The surface this nanobody covers lies where a helix runs beside the edge of a β-strand, with loops close by. It offers small nonpolar side chains to lean on and backbone groups available for hydrogen bonding. It belongs to a DUF3892 domain-containing protein from Paenibacillaceae.

The target sequence, possibly one domain of that protein: MIRIFRSTDQLEAIEFADTDAVTIQQIIKFTGKGVTLDYDADGSDRVGIKKDAKSVVLANLGQFIYKTSSNELGVCDYEYLASSC

The starting binder: DVQLVESGGGLVQPGGSLRLSCAASGRTSDIYSMGWFRQAPGKAREFVVAIDSDGNTHDAVSLEGRFTISRDNAKNTVYLQINSLRPEDTAVYYCASRLFEVIRGPPTPNLYLYWGQGTLVTVSS

This is the structural model for those sequences.
Amino acid sequence: MIRIFRSTDQLEAIEFADTDAVTIQQIIKFTGKGVTLDYDADGSDRVGIKKDAKSVVLANLGQFIYKTSSNELGVCDYEYLASSC
Amino acid sequence: DVQLVESGGGLVQPGGSLRLSCAASGRTSDIYSMGWFRQAPGKAREFVVAIDSDGNTHDAVSLEGRFTISRDNAKNTVYLQINSLRPEDTAVYYCASRLFEVIRGPPTPNLYLYWGQGTLVTVSS
């Protein structure tokens, strides 16, 4: 017997909108993790979220850092977030 | 929140020395880096020197090593030693704090969340 289930997931997410100290502080508060900023001569701005001692989640400018109901962190573009979440 | 209070500014003759202090209070455990900026009349605020939580220091190359930062962790205070003062060093000196590590990139003012009120240094005969 095939059974159909319908589920709506809600995700909390924050945009890495700019490199201002206020924005980075909000990412720190949202994730509860240490955060690093890395922007180099090639112009790519990234934040690293220290998920644990050995893993880092990377987000580029304009991407979203999301948090699942189990408190797992991920990164996605707005389009993916709007369609999948 | 973090509060920063600078002190030690004043009038100094060219060739002299001056030591500025910046005392931090509040949630000081949140601070990753403390440093100094300065702003001369009609100019943009510019980076001078900073010290990170691991004790590493970074200074503006254009200042030719005349500006040295040190820290007293017991007092949550950083010091700016300014040697061989020149008239172009006349500025308001600001203490600032940053709450995150920067791996690469220039130390621009927008990365610093908390700022002191500033202390005036005047270098004149």

Residues are numbered sequentially along each chain, without an antibody numbering scheme. All structures and binding effects here come from computation rather than measurement.

The binder grips through its CDR3 loop. Its Glu101, Ile103 and Arg104 pair backbone to backbone with target Leu37 and Tyr39, while its Phe100 lies against target Ala21, Ile24 and Leu37, bridging helix and strand. Each step mutates the best design so far, called the baseline.

In the Asp54Gln/Glu101Phe variant, the predicted interaction with the target is greatly weakened. Binder Asp54, in CDR2, has no steady contact, but Glu101 rests on target Thr36 and forms a salt bridge with Lys50. Phenylalanine removes the charge and puts a bulky ring in polar surroundings. That is the likelier problem, though the variant cannot be placed reliably enough to check.

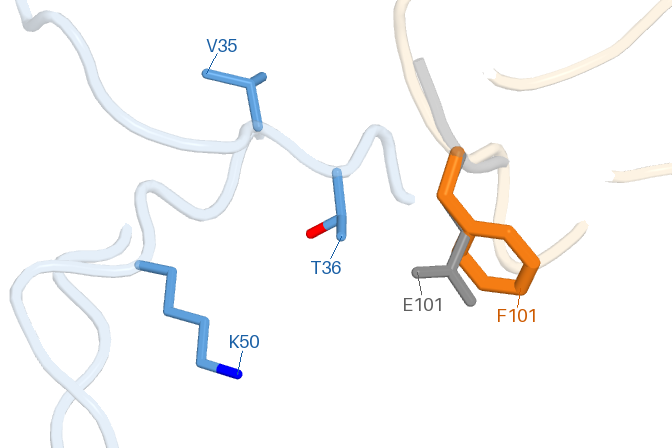
Glu101Phe beside target Val35, Thr36 and Lys50, with the old side chain gray, the new one orange and target residues blue. In every panel, a dashed line is a polar contact in that particular model; the text counts only contacts that most of the models share.

The Glu101Phe/Ile103Phe substitution sharply reduces predicted affinity for the target. Binder Ile103 lies over target Thr36 and Asp38, so both mutations add rings along the same strand. No dependable binding mode emerges. Glu101Phe is the common thread with the first step, leaving the effect of Ile103Phe open.

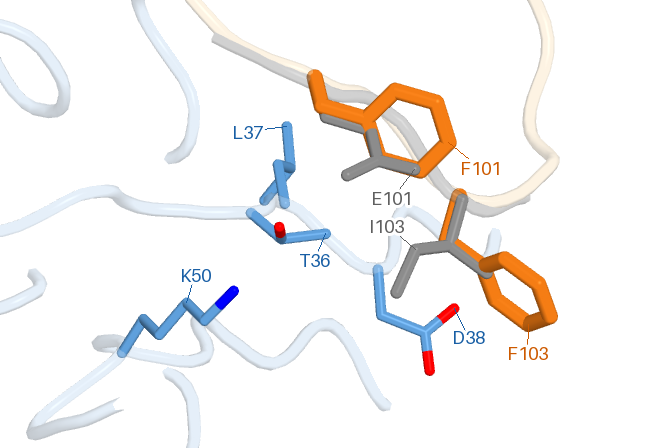
Glu101Phe and Ile103Phe with target Thr36, Leu37, Asp38 and Lys50.

Honestly, the Val102Ile/Leu111Asp mutant looks like a wash in the predictions. Binder position 102 trades contact with target Leu37 for Tyr39. Asp111 touches Tyr39 as leucine did and adds a hydrogen bond to it. Elsewhere, binder Tyr114 gains a hydrogen bond to target Gln25, while Asn110 loses its bond to the target's Thr19 backbone. The changes may simply cancel, and the baseline stays.

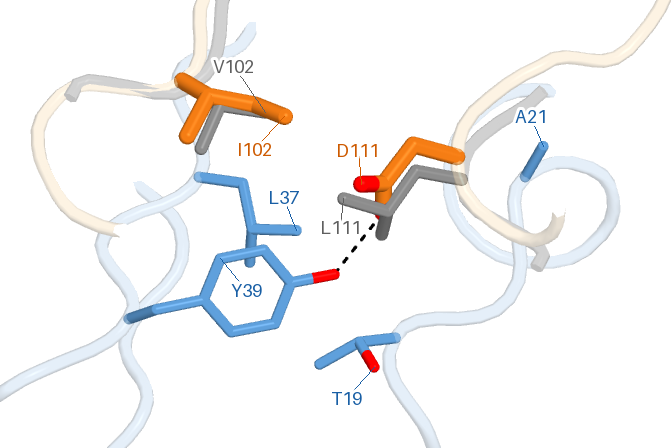
Val102Ile and Leu111Asp near target Thr19, Ala21, Leu37 and Tyr39.

In the Gly105Val/Tyr114Gly variant, the modelled interaction is much weaker, with no trustworthy placement. Binder Gly105 only grazes target Tyr39, and Tyr114 has no steady contact in the baseline, so contacts explain little. Loop shape may matter, since glycine permits backbone angles that valine resists.

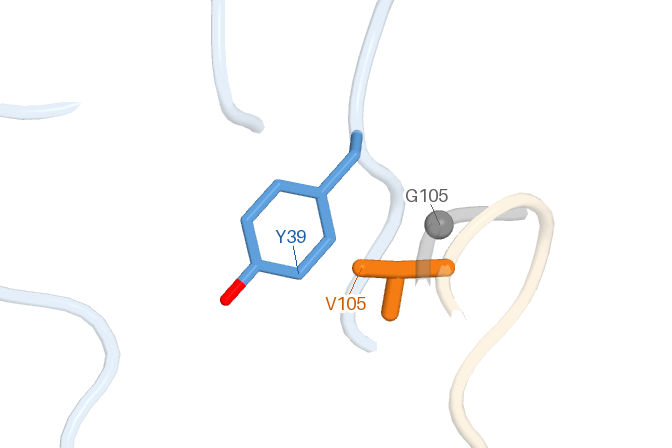
Gly105Val next to target Tyr39.

The Arg104Tyr/Asn110Phe substitution greatly reduces computed affinity. Binder Arg104 forms a salt bridge with target Asp38, despite sitting near the like-charged Arg46. Binder Asn110 hydrogen-bonds to target Asp20 and the backbones of Thr19 and Ala21. The new arrangement is uncertain, but aromatic rings are probably poor substitutes for these polar side chains.

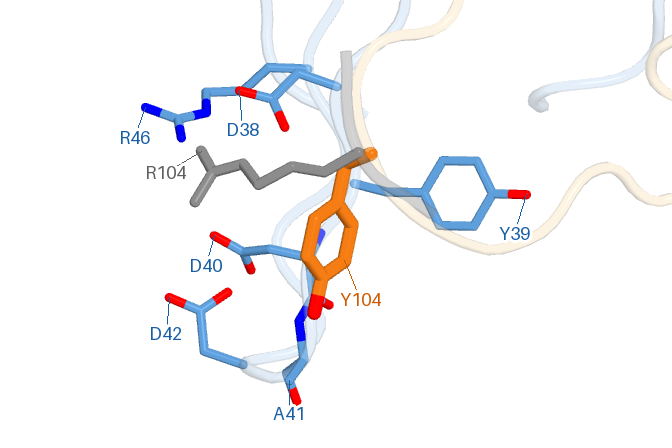
Arg104Tyr laid onto the earlier design's pose, near target Asp38, Tyr39 and Arg46.

The Asp52Asn/Leu111Phe mutant looks like an improvement in predicted binding, and it becomes the baseline. Binder position 52, in CDR2, has no steady contact before or after. At 111, leucine leaned only on target Tyr39, whereas phenylalanine also reaches Thr19 and Leu37. The broad ring probably fills the space between loop and strand better, outweighing the loss of binder Asn110's hydrogen bond to the Thr19 backbone, although the two mutations are not tested separately.

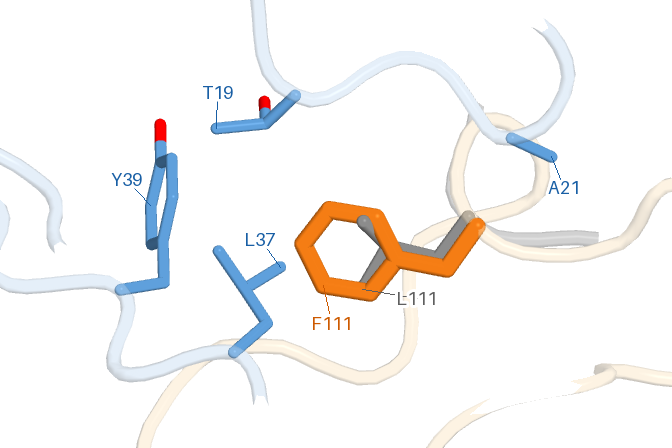
Leu111Phe among target Thr19, Ala21, Leu37 and Tyr39.

In the Phe111Leu/Leu113Asn variant, the predicted interaction is preserved, and the baseline is unchanged. The restored leucine only brushes target Thr19, Ala21 and Leu37. Binder position 113 gives up packing against target Ala21, Val22 and Gln25 for a hydrogen bond to the Ala21 backbone, and binder Tyr114 gains one to Gln25. These polar contacts may compensate for the lost packing.

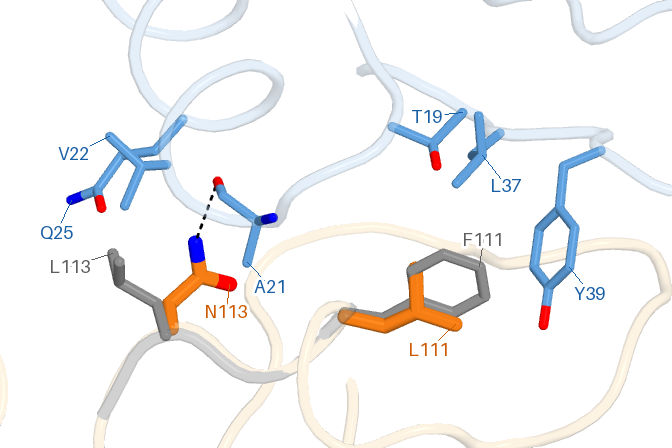
Phe111Leu and Leu113Asn with target Thr19, Ala21, Val22, Gln25, Leu37 and Tyr39.

The Phe100Leu/Ile103Phe substitution sharply reduces expected affinity, leaving no clear docking arrangement. Binder Phe100 spans target Ala21, Ile24 and Leu37, and a smaller leucine may fail to cover that nonpolar patch. Ile103, which rests on target Thr36, changes too, so the blame cannot be divided here.

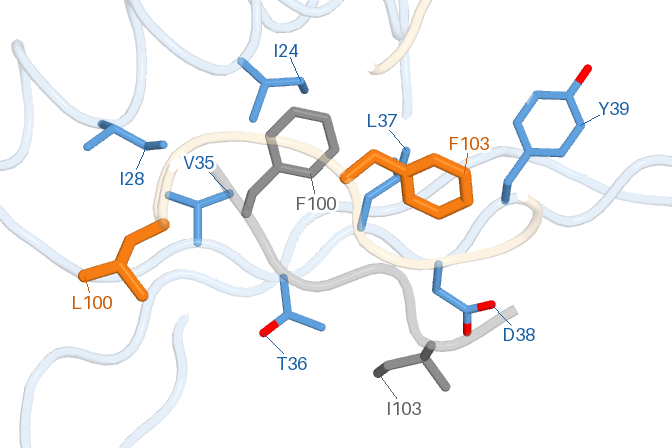
Phe100Leu and Ile103Phe laid onto the earlier design's pose, near target Ile24, Ile28, Thr36 and Leu37.

Honestly, the Leu99Met/Phe100Leu mutant looks like a big step backward in the predictions. Binder Leu99 only skims target Gln25 and Ile28, so it has little contact to lose. The variant cannot be positioned with confidence, and another large loss involving Phe100Leu suggests that the ring at 100 matters.

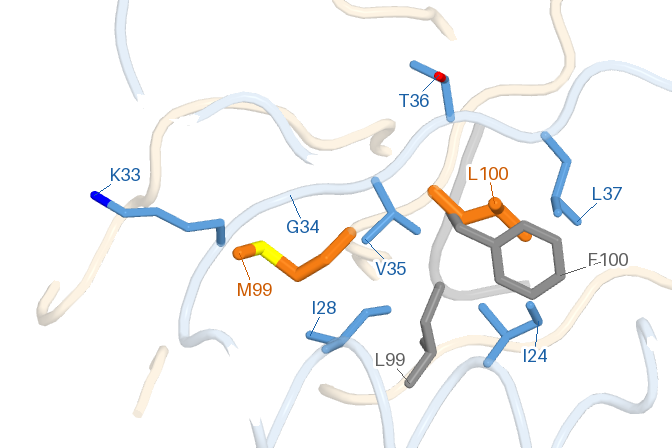
Leu99Met and Phe100Leu near target Ile24, Ile28, Val35 and Leu37.

In the Glu101Asn/Val102Tyr variant, the computed interaction is greatly weakened and its geometry is unresolved. Both binder positions line the target strand, with Glu101 on Thr36 and Val102 on Leu37. Asparagine is shorter than glutamate and uncharged, while tyrosine is far larger than valine. Either could upset the backbone pairing.

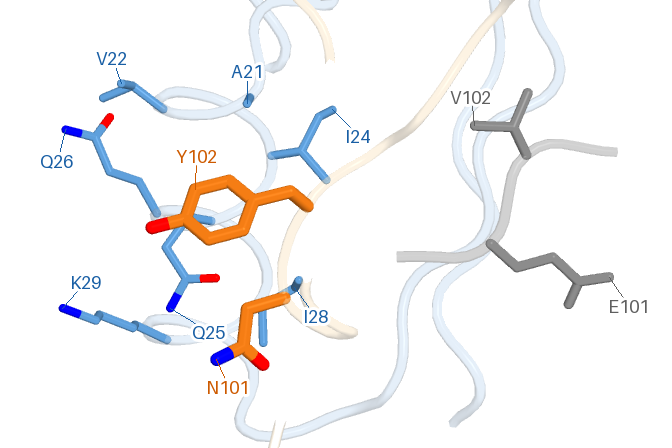
Glu101Asn and Val102Tyr laid onto the earlier design's pose, with target Ala21, Ile24, Gln25 and Ile28.

The Phe111Tyr/Leu113Trp substitution strongly reduces predicted affinity. Tyrosine adds a hydroxyl to the binder ring nestled against target Thr19, Leu37 and Tyr39. Tryptophan adds considerable bulk where Leu113 meets the target helix. A buried polar group or crowding could be responsible, but there is no reliable structure to distinguish them.

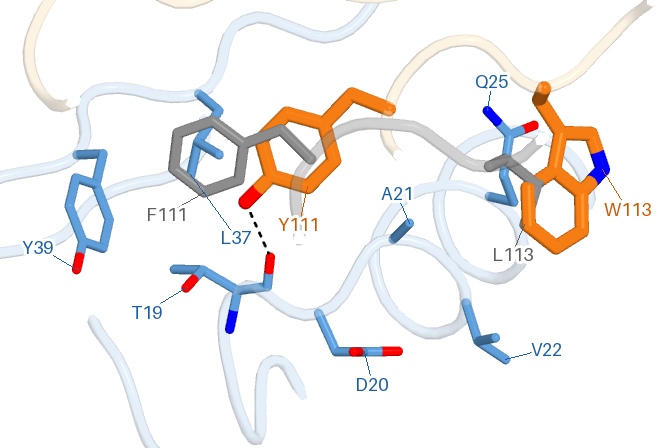
Phe111Tyr and Leu113Trp beside target Thr19, Ala21, Val22, Gln25, Leu37 and Tyr39.

The Leu99Met/Ile103Phe mutant looks like an improvement in modelled binding, and both mutations join the baseline. Binder Met99 skims target Gln25 and Ile28 just as leucine did. Phe103 keeps the backbone hydrogen bond to target Leu37 but loses the packing against Thr36, so these contacts do not explain the gain. Still, both mutations appeared in earlier losing pairs, which strengthens the suspicion against their partners, Glu101Phe and Phe100Leu.

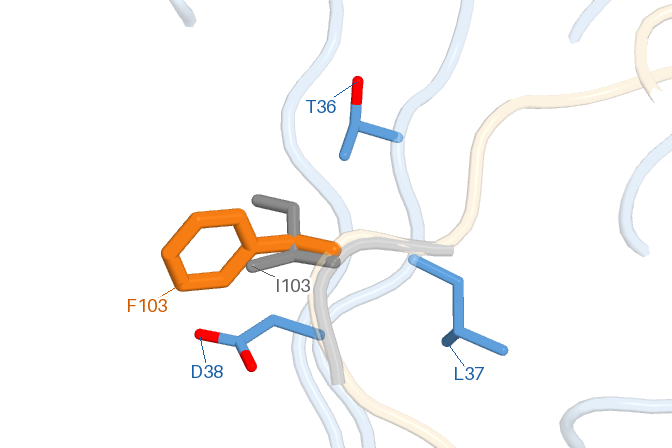
Ile103Phe alongside target Thr36, Leu37 and Asp38.

In the Arg104Phe/Phe111Val variant, the predicted interaction is severely weakened, and no convincing complex results. Phenylalanine at binder position 104 cannot form the salt bridge with target Asp38, and valine at 111 is probably too short to span target Thr19, Leu37 and Tyr39. Either loss could account for the drop.

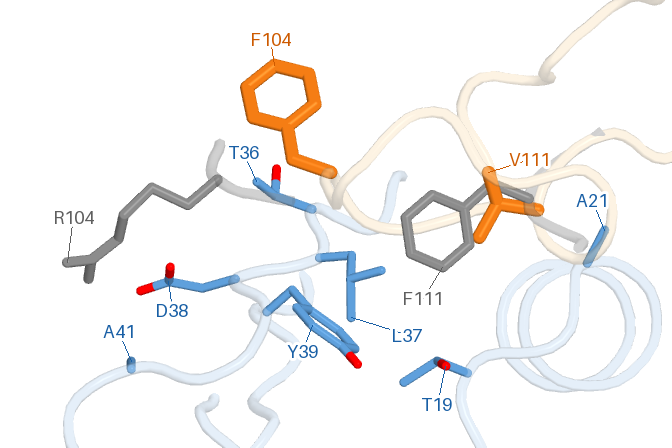
Arg104Phe and Phe111Val laid onto the earlier design's pose, near target Thr19, Leu37, Asp38 and Tyr39.

The Met99Thr/Phe111Leu substitution reduces computed affinity for the target. Binder Thr99 actually gains contact, settling against target Gln25 and hydrogen-bonding to it. Leu111, however, makes only glancing contact with target Thr19, Ala21 and Leu37. The new bond apparently does not make up for the missing ring.

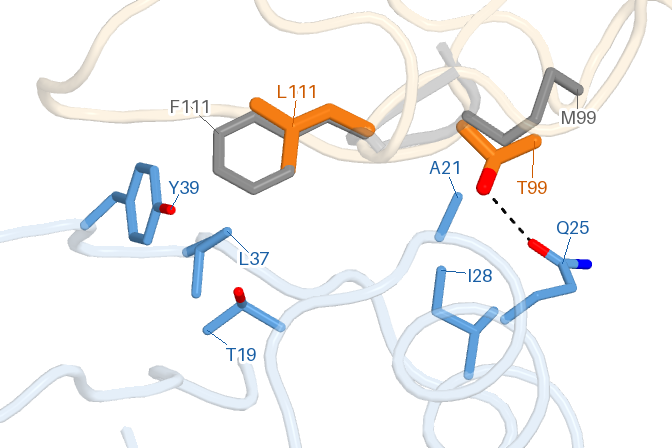
Met99Thr and Phe111Leu with target Thr19, Gln25, Ile28, Leu37 and Tyr39.

Honestly, the Arg27His/Tyr112Gly mutant looks like a major setback for predicted binding. Binder Arg27, in CDR1, has no steady contact, and Tyr112 merely brushes target Ala21, so the contacts offer little explanation. The variant's placement is uncertain, but glycine might loosen the loop between binder Phe111 and Leu113.

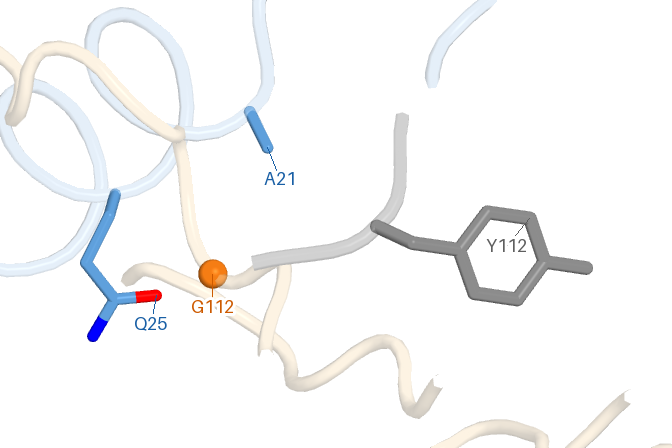
Tyr112Gly laid onto the earlier design's pose, near target Ala21 and Gln25.

In the Ser53Thr/Phe111Leu variant, the modelled interaction is weakened. Binder position 53, in CDR2, has no steady contact either way. Leu111 keeps target Tyr39 but gives up the packing against Thr19 and Leu37. This again suggests that the ring's reach is useful, and that leucine broke even earlier because of compensation accompanying Leu113Asn.

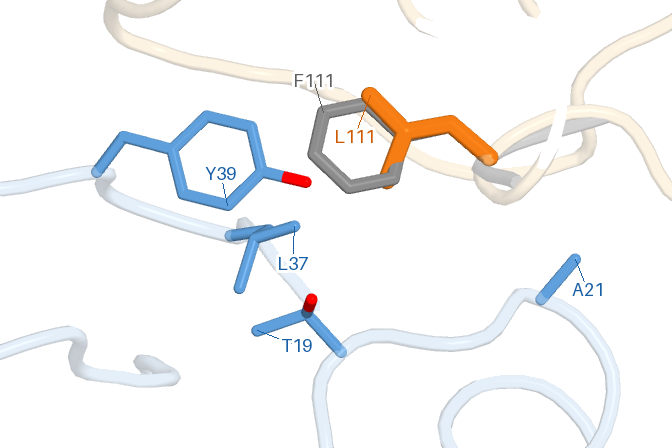
Phe111Leu among target Thr19, Ala21, Leu37 and Tyr39.

The Gly105Leu/Leu113Trp substitution greatly reduces expected affinity and leaves the binding mode undefined. It adds bulk to the binder both beside target Tyr39 and against the helix at Ala21, Val22 and Gln25. Crowding or loop strain would fit the earlier losses at these positions, though neither mutation is tested alone.

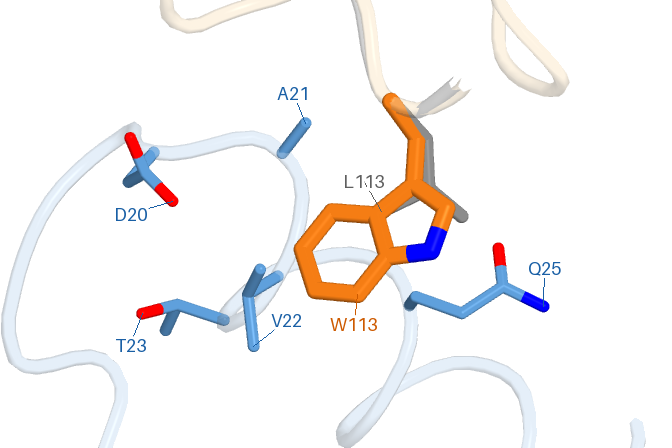
Leu113Trp laid onto the earlier design's pose, beside target Ala21, Val22 and Gln25.

The Glu101Tyr/Gly105Tyr mutant looks like a large step backward in predicted binding, with no reliable fit. In this baseline, binder Glu101 rests on and hydrogen-bonds to target Thr36, and pairs with the backbones of Val35 and Leu37. Its salt bridge to Lys50 is already absent, so disturbed strand pairing is a likelier explanation than lost charge. Replacing binder Gly105, near target Tyr39, may also distort the loop.

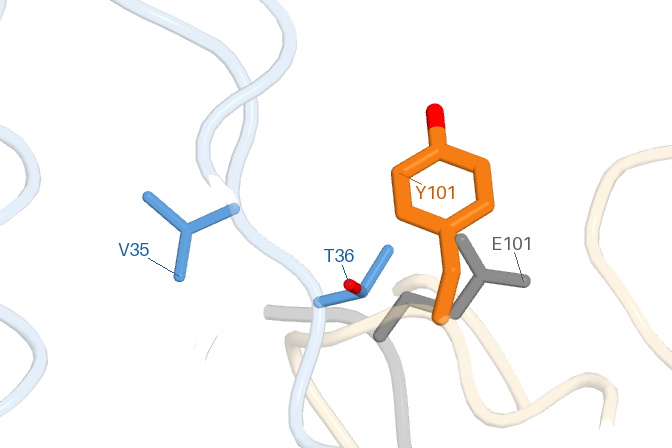
Glu101Tyr next to target Val35 and Thr36.

The best design overall carries Asp52Asn, Leu99Met, Ile103Phe and Leu111Phe. Its predicted binding is far better than the starting binder's, with moderate confidence in the modelled interface.

Its sequence: DVQLVESGGGLVQPGGSLRLSCAASGRTSDIYSMGWFRQAPGKAREFVVAINSDGNTHDAVSLEGRFTISRDNAKNTVYLQINSLRPEDTAVYYCASRMFEVFRGPPTPNFYLYWGQGTLVTVSS

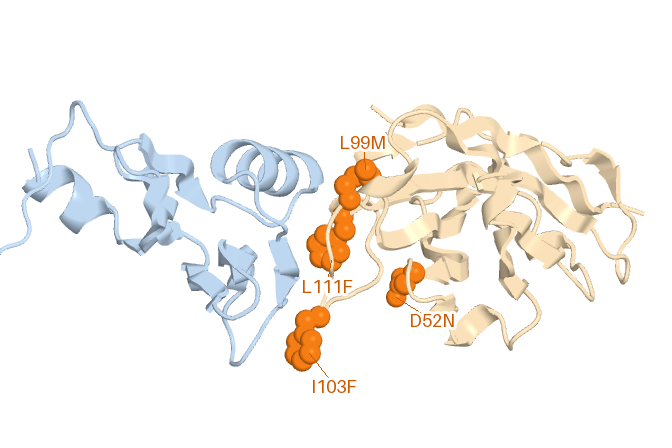
The whole final complex, with the target pale blue, the binder pale orange and side chains that differ from the start as orange spheres.

For this target, the predictions favor a CDR3 that pairs with the exposed strand and sets nonpolar side chains against the neighboring helix. Binder positions 101, 103 and 104 supply the backbone bonds, with glutamate at 101 also engaging target Thr36 and arginine at 104 meeting Asp38. Phenylalanine appears to suit binder position 100, against target Ala21, Ile24 and Leu37, and position 111, against Thr19, Leu37 and Tyr39. Binder Pro106 also leans on Tyr39, Asn110 holds the Ala21 backbone, and Leu113 covers the helix, where asparagine is tolerated in one pairing. Met99 and Phe103 are favored together, for reasons the contacts leave unclear.

The changes to avoid are inferred from paired mutations, so they remain tentative. The predictions generally disfavor shrinking the binder's rings at 100 and 111, putting aromatics at 101, 102, 104 or 110, and placing tryptophan at 113. They also favor keeping Gly105, Tyr112 and Tyr114, which touch the target little but may help shape the loop that does.